Shaping a minibinder for a Pseudoclavibacter transcriptional regulator

The starting design is a 74-residue, three-helix minibinder set against a mostly helical surface of its target, a transcriptional regulator from Pseudoclavibacter.

Target: MTTATTSRLEVMNRLGRAMADPSRSRILMRLLDGPDYPARLASDLGLTRQNVSNHLTCLRDCGIVVGTPEGRQTRYEIADPHLTQSLTTLVGVVLAVDEAAPCQDTSCPVPGCCEPGS

Starting design: QSAEERIDEALSSFLELFEDGAEEEDEEPLEEFARGLNQFLAVAGASAAARRRVLRRLRRRWRELVRERRRRRR

Computed backbone of the complex, before any changes:
């Protein structure tokens, strides 16, 4: 349970850096749904195999994903199921709120929709 | 349960993964994470308004956790 204070904050910092790249975020988003393979990720996301492999290596070196050899290919998945659960829940809540009610501030002046300066 | 309450609950669960180290933290790892989370939520399809809302609540929640830990540590 207890990790060194610095290592916990460093993991959060690494996650932030990992998510800052749009392609890497698309890969991470797919891995929230379960393990996947570099070839399929590349095909599904319209990225090159090399680009996907580089991003997966980055995610692995940051400790966010793990790779498991399966014959000629490697299966990647998020290393910590608590991270999977927490990110999936957060994304799901944010999207559900976005769909159901753009915002509760009735003075929301479009065109930014619901961003009246708070 | 209101939209803000649902967002706060999800954020609290997420931040528990990192809160053991919140004693002296003020903003530096939070802001880098906030930037990354903003991009991640944009990839997920969240509107700019929703992302700003979530990030505002993230910052608020983190400050609350830091303050509560300082009070309990004494």

The binder's first two helices make most of the contact, largely with target leucines and methionines, while its third helix and loops add more. All structures and binding outcomes here come from computation, not measurement. Substitutions are always in the binder, and each candidate is built from and compared with the best design so far.

1. Problem: Is the binder improved by glutamate in place of Phe14 and lysine in place of Gln39? Solution: It appears not; predicted binding worsens. Glu14 trades packing against target Leu15, Ser86 and Leu87 for a hydrogen bond to Ser86, and Lys39 loses target Met19 and Pro22. Charge probably suits that greasy patch poorly, though either substitution could contribute.

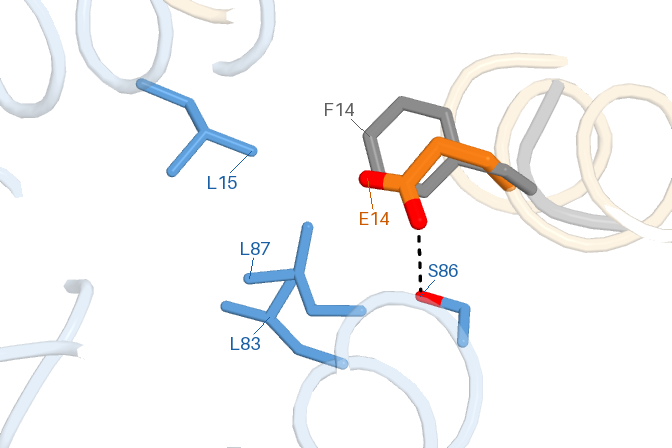
Glutamate in place of Phe14 near target Leu15, Ser86 and Leu87, with the old side chain gray, the new orange and the target blue. Only one of the repeated predictions is pictured each time, with dashes for its possible hydrogen bonds; only those that persist from model to model count as bonds in the text.

2. Problem: Does arginine in place of Glu32 weaken the binder's hold? Solution: No, the predicted hold is about the same. A salt bridge to target Arg17 gives way to like charges side by side, perhaps offset by a new hydrogen bond to target Asn13.

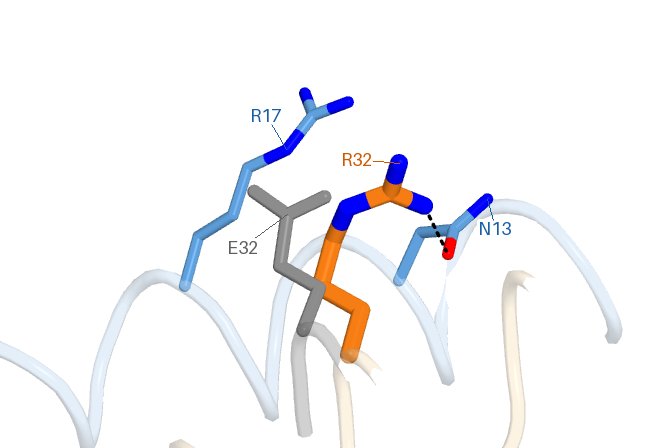
Arginine in place of Glu32, beside target Asn13 and Arg17.

3. Problem: Is complex formation favoured or disfavoured by threonine in place of Ser47 and valine in place of Ala50? Solution: Neither, in the prediction. Threonine preserves serine's hydrogen bonds to target Asp98, and valine leans on that residue as alanine does.

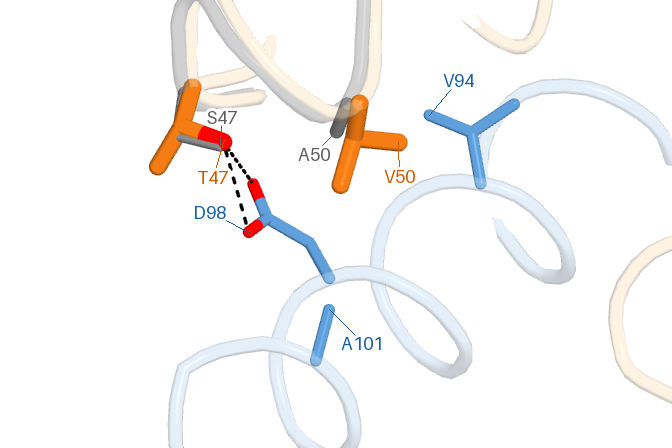
Threonine in place of Ser47 and valine in place of Ala50, near target Asp98.

4. Problem: Imagine threonine in place of Gln39. How would affinity compare? Solution: Predicted affinity is roughly unchanged. The shorter side chain loses target Met19 but keeps Ala20 and Pro22, and binder Val43 now meets target Pro22 too.

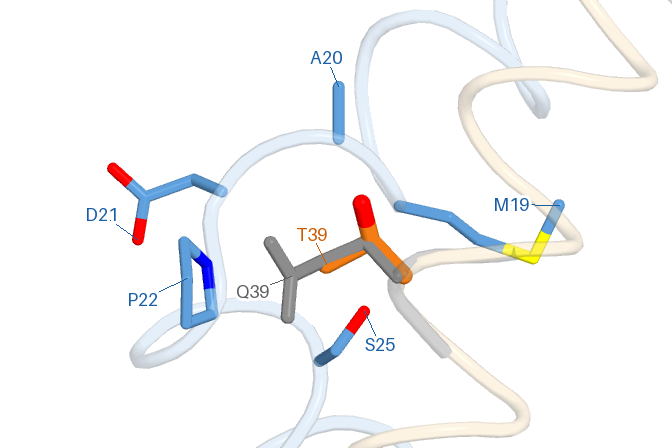
Threonine in place of Gln39, near target Met19, Ala20 and Pro22.

5. Problem: Would I regret ordering glutamine in place of Phe18 and tryptophan in place of Phe40? Solution: Probably; predicted binding gets worse. Gln18 gives up hydrophobic contact with target Val11 and Met12 for hydrogen bonds to Arg8 and Ser86. Trp40 reaches target Leu90 but loses Leu32 and Val91, and the whole binder shifts. Either substitution may spoil the fit.

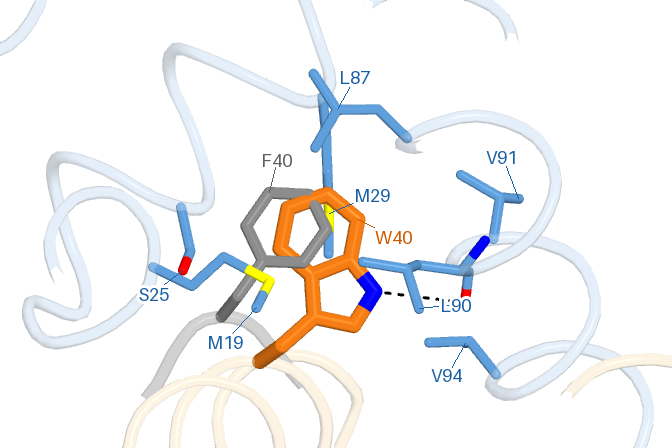
Tryptophan in place of Phe40, among target Met19, Met29, Leu87, Leu90 and Val91.

6. Problem: Should methionine in place of Leu37 be avoided? Solution: Not necessarily; it is predicted to be neutral. The flexible, still hydrophobic side chain keeps target Leu90 and adds Met19, without evident benefit.

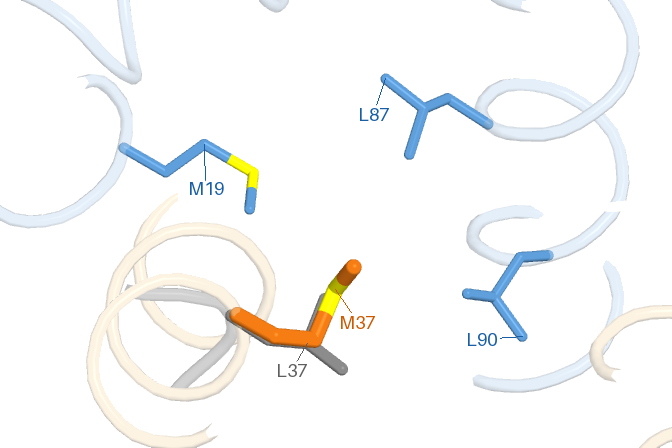
Methionine in place of Leu37, near target Met19 and Leu90.

7. Problem: Is the binder improved by arginine in place of Ala46? Solution: It appears not; predicted binding worsens. Alanine only grazes target Val94, Leu95 and Asp98, whereas arginine lies against the first two and forms a salt bridge with the third. These added contacts do not explain the loss.

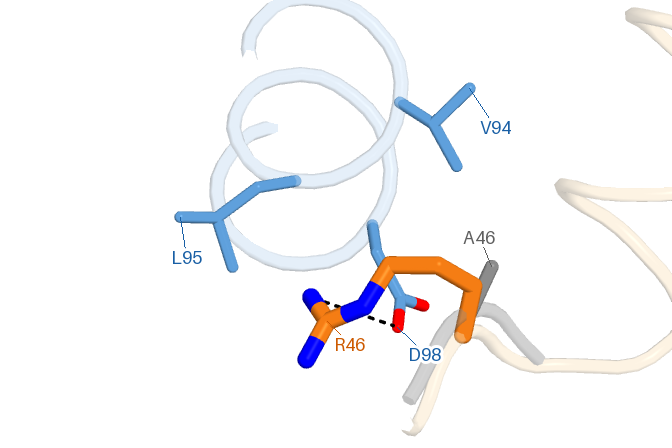
Arginine in place of Ala46, beside target Val94, Leu95 and Asp98.

8. Problem: Do methionine in place of Pro29, threonine in place of Gln39 and glutamine in place of Arg74 loosen the hold? Solution: No, the predicted hold becomes firmer, and all three carry forward. Binder Met29 keeps target Leu9 and adds Asn13, Thr39 again loses target Met19, and position 74 has no steady contact either way. Threonine alone was neutral, so methionine is a plausible but unproven cause.

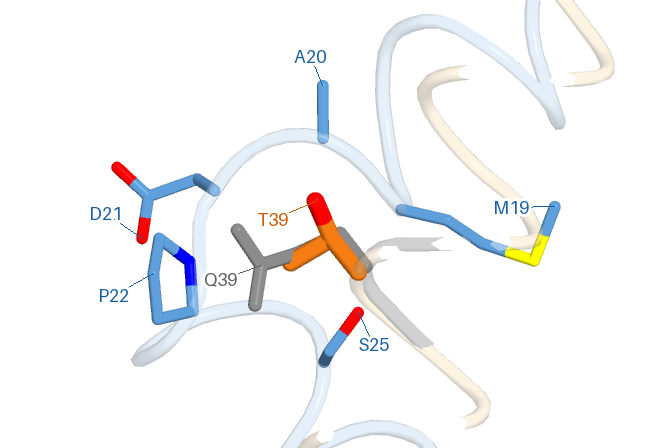
Threonine in place of Gln39, with target Met19, Ala20 and Pro22.

9. Problem: Is complex formation now favoured or disfavoured by methionine in place of Leu37? Solution: Favoured, the prediction says, and methionine stays. Both side chains touch target Met19, while binder Phe14 gains target Leu83 and binder Ala44 loses target Val91. The contacts hardly explain the gain, but the earlier neutral result suggests that the surrounding sequence matters.

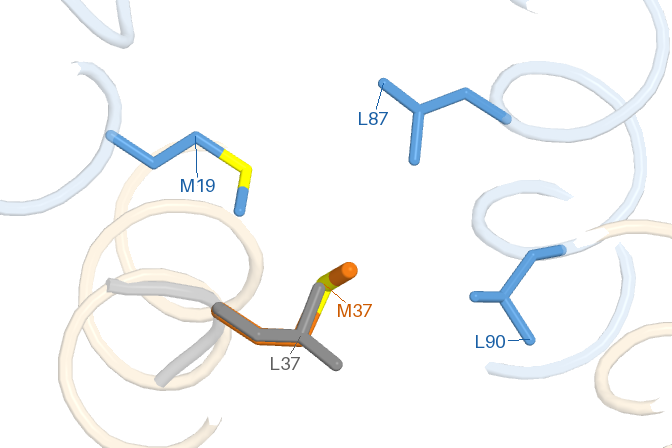
Methionine in place of Leu37, with target Met19, Leu87 and Leu90.

10. Problem: Imagine isoleucine in place of Ala10. How would affinity compare? Solution: Predicted affinity is far lower. Isoleucine adds target Ser86 and Thr89 to alanine's contact with Leu90, but binder Leu11, Leu17 and Phe40 each lose a partner. The extra bulk may stop the helix from seating closely.

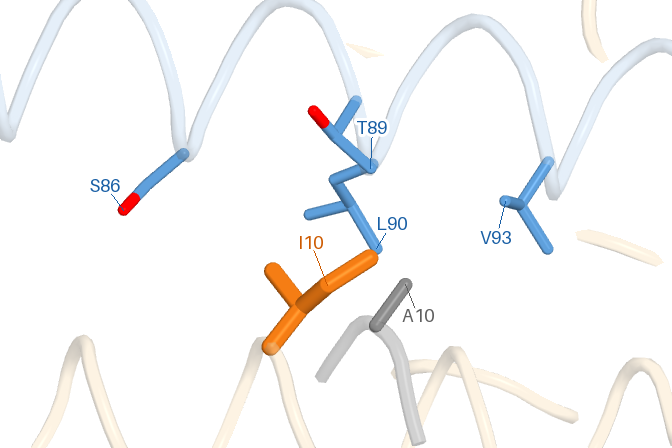
Isoleucine in place of Ala10, against target Ser86, Thr89 and Leu90.

11. Problem: Would I regret ordering tyrosine in place of Ala10 and tryptophan in place of Phe18? Solution: Probably; predicted binding gets far worse. Tyr10 hydrogen bonds to target Ser86, but Trp18 keeps Met12 while losing Arg8 and Val11, and binder Phe14 loses target Leu15 and Leu83. Crowding is a likely reason, though neither ring is tested alone.

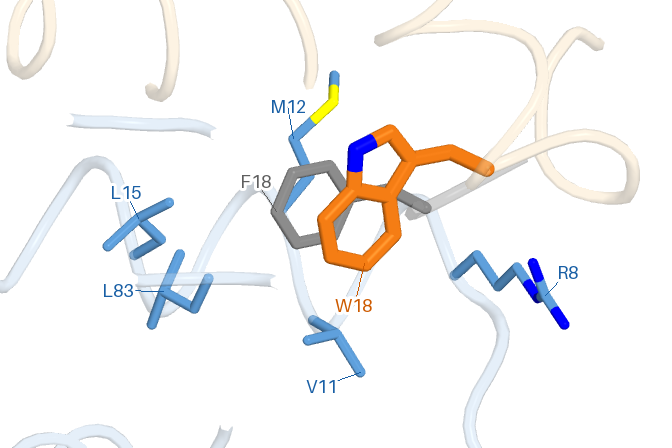
Tryptophan in place of Phe18, near target Arg8, Val11 and Met12.

12. Problem: Should glutamine in place of Leu17, leucine in place of Ala44 and phenylalanine in place of Arg53 be avoided? Solution: Not necessarily; together they are predicted to be neutral. Gln17 retains leucine's contacts with target Arg8, His82 and Leu83 and adds a hydrogen bond to Ser86. Leu44 gains target Val91, while Phe53 drops a faint touch on target Val97.

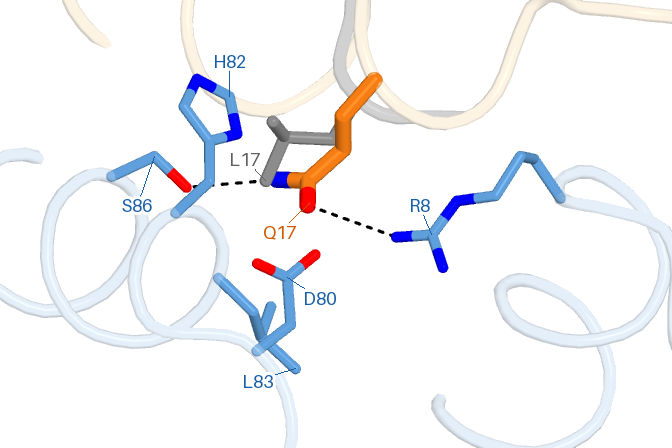
Glutamine in place of Leu17, near target Arg8, His82, Leu83 and Ser86.

13. Problem: Is the binder improved by lysine in place of Leu17, glutamine in place of Glu32 and glutamine in place of Phe40? Solution: It appears not; predicted binding is far worse, and the binder cannot be placed reliably. Removing the ring from among target Met19, Leu28, Met29, Leu87 and Val91 is a likely cause, but the other substitutions cannot be cleared.

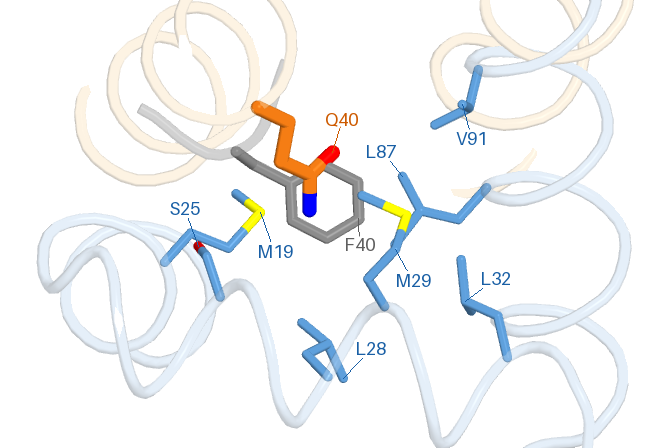
Glutamine in place of Phe40, laid onto the earlier design's pose among target Met19, Leu28, Met29, Leu87 and Val91.

14. Problem: Does serine in place of Phe14 weaken the hold? Solution: Yes, the predicted hold is greatly reduced. The ring rests against target Leu15, Leu83, Ser86 and Leu87, whereas serine only brushes Ser86 and Leu90. As with glutamate earlier, a polar side chain seems unable to cover this hydrophobic patch.

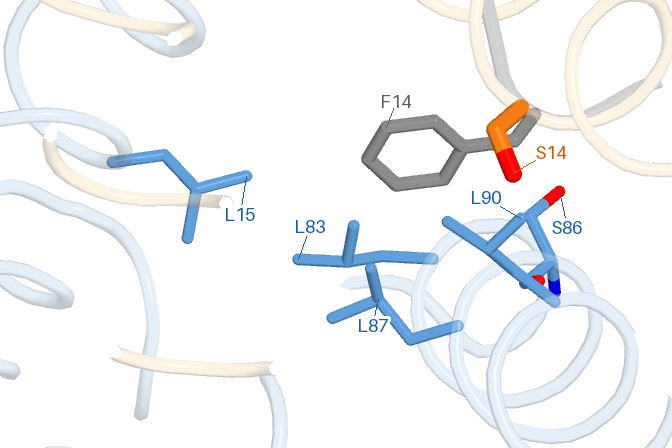
Serine in place of Phe14, near target Leu15, Leu83, Ser86 and Leu87.

15. Problem: Is complex formation favoured or disfavoured by serine in place of Glu25 and arginine in place of Glu32? Solution: Favoured, by prediction, and both are kept. Binder Ser25 meets target Leu9, where glutamate had no steady contact, while Arg32 leaves target Arg17 and just grazes Asn13. Arginine alone was neutral in the starting design, which hints at serine without isolating it.

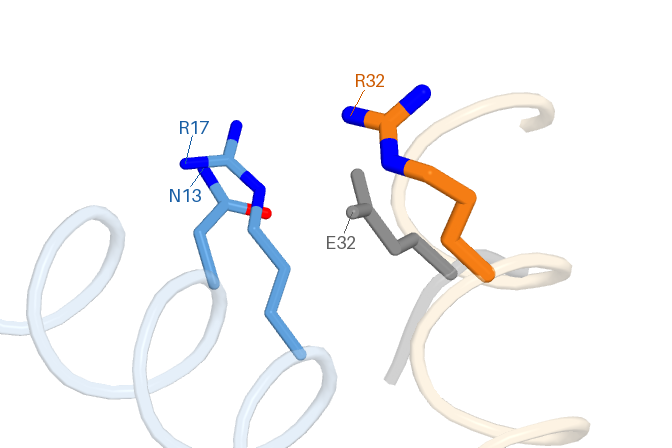
Arginine in place of Glu32, with target Asn13 and Arg17.

16. Problem: Imagine tryptophan in place of Gly21. How would affinity compare? Solution: Predicted affinity is far lower. Glycine scarcely reaches target Leu9; tryptophan presses against Leu9 and Met12, but binder Ser25 and Trp62 both lose target Leu9. The ring may displace them, or the loop may need glycine's flexibility.

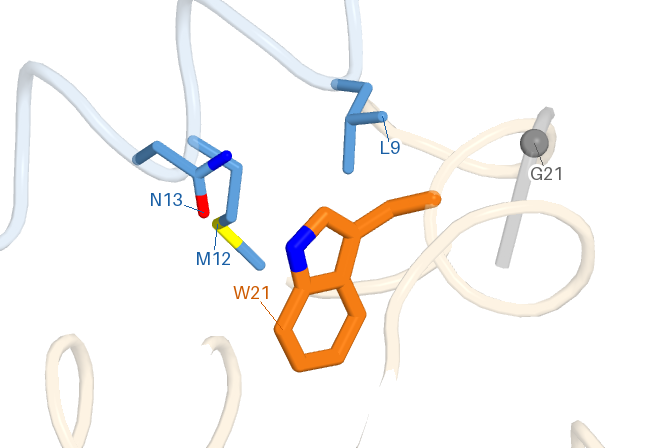
Tryptophan in place of Gly21, against target Leu9 and Met12.

17. Problem: Would I regret ordering serine in place of Asp20? Solution: Not really; predicted binding is about the same. Both side chains sit against target Arg8, so the negative charge seems dispensable.

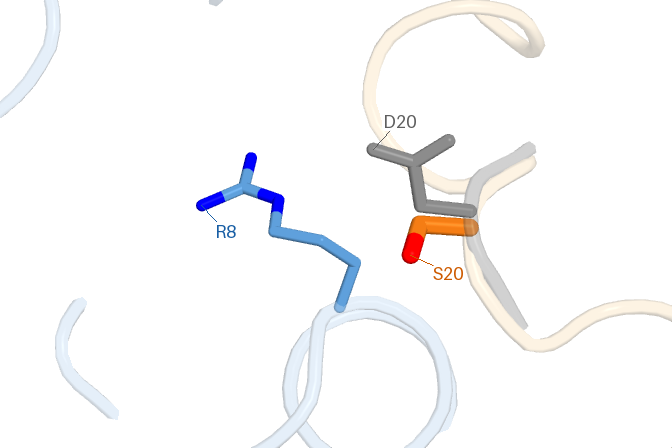
Serine in place of Asp20, beside target Arg8.

18. Problem: Should aspartate in place of Arg32, lysine in place of Ala46 and glutamate in place of Arg56 be avoided? Solution: As a set, yes; predicted binding drops sharply. Asp32 forms a salt bridge with target Arg17, Lys46 contacts target Val91, Val94 and Leu95, and position 56 stays clear. Binder Ala10 loses target Val93, and binder Ser25 loses target Leu9. Lysine echoes the unfavourable arginine at 46, but the blame cannot be divided.

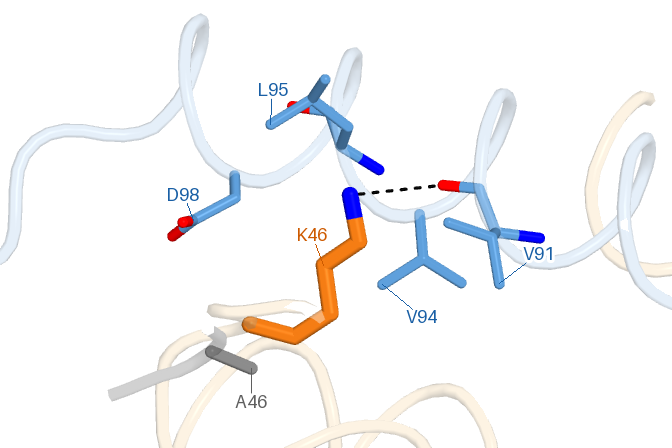
Lysine in place of Ala46, near target Val91, Val94 and Leu95.

The best design overall is candidate 15: QSAEERIDEALSSFLELFEDGAEESDEEMLERFARGMNTFLAVAGASAAARRRVLRRLRRRWRELVRERRRRRQ

It carries Ser25, Met29, Arg32, Met37, Thr39 and Gln74, has a confidently modelled interface, and is predicted to bind far better than the start.

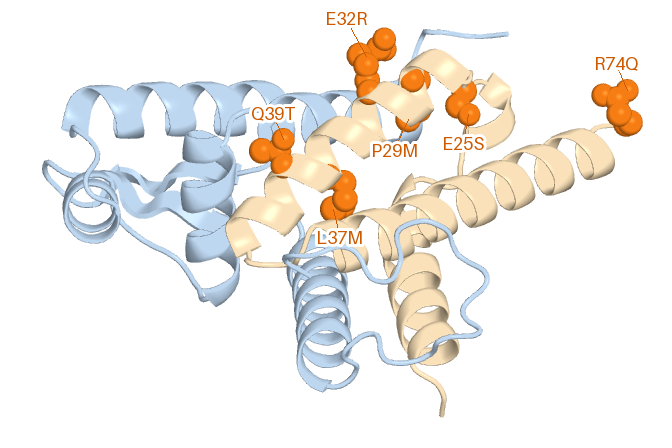
The final complex, with the target pale blue, the binder pale orange and side chains that differ from the start as orange spheres.

The predictions favour a binder that covers this target's hydrophobic patches without crowding them. Binder Phe14, over target Leu15, Leu83 and Leu87, has the clearest support. Binder Phe40, among target Met19, Leu28, Met29 and Val91, and Phe18, on target Val11 and Met12, also look worth keeping, though they change only in combinations. Around that core, the favoured design has methionine at 37 against target Met19, serine at 25 and methionine at 29 against target Leu9, and a hydroxyl side chain at 47 for target Asp98.

Binder positions 20, 32 and 39 tolerate some polar alternatives. The predictions argue against polar residues at 14, bulk in place of Ala10 or Gly21, and long, positive side chains at 46. They give little reason to chase salt bridges, since neither candidate that gains one through a substitution comes out ahead.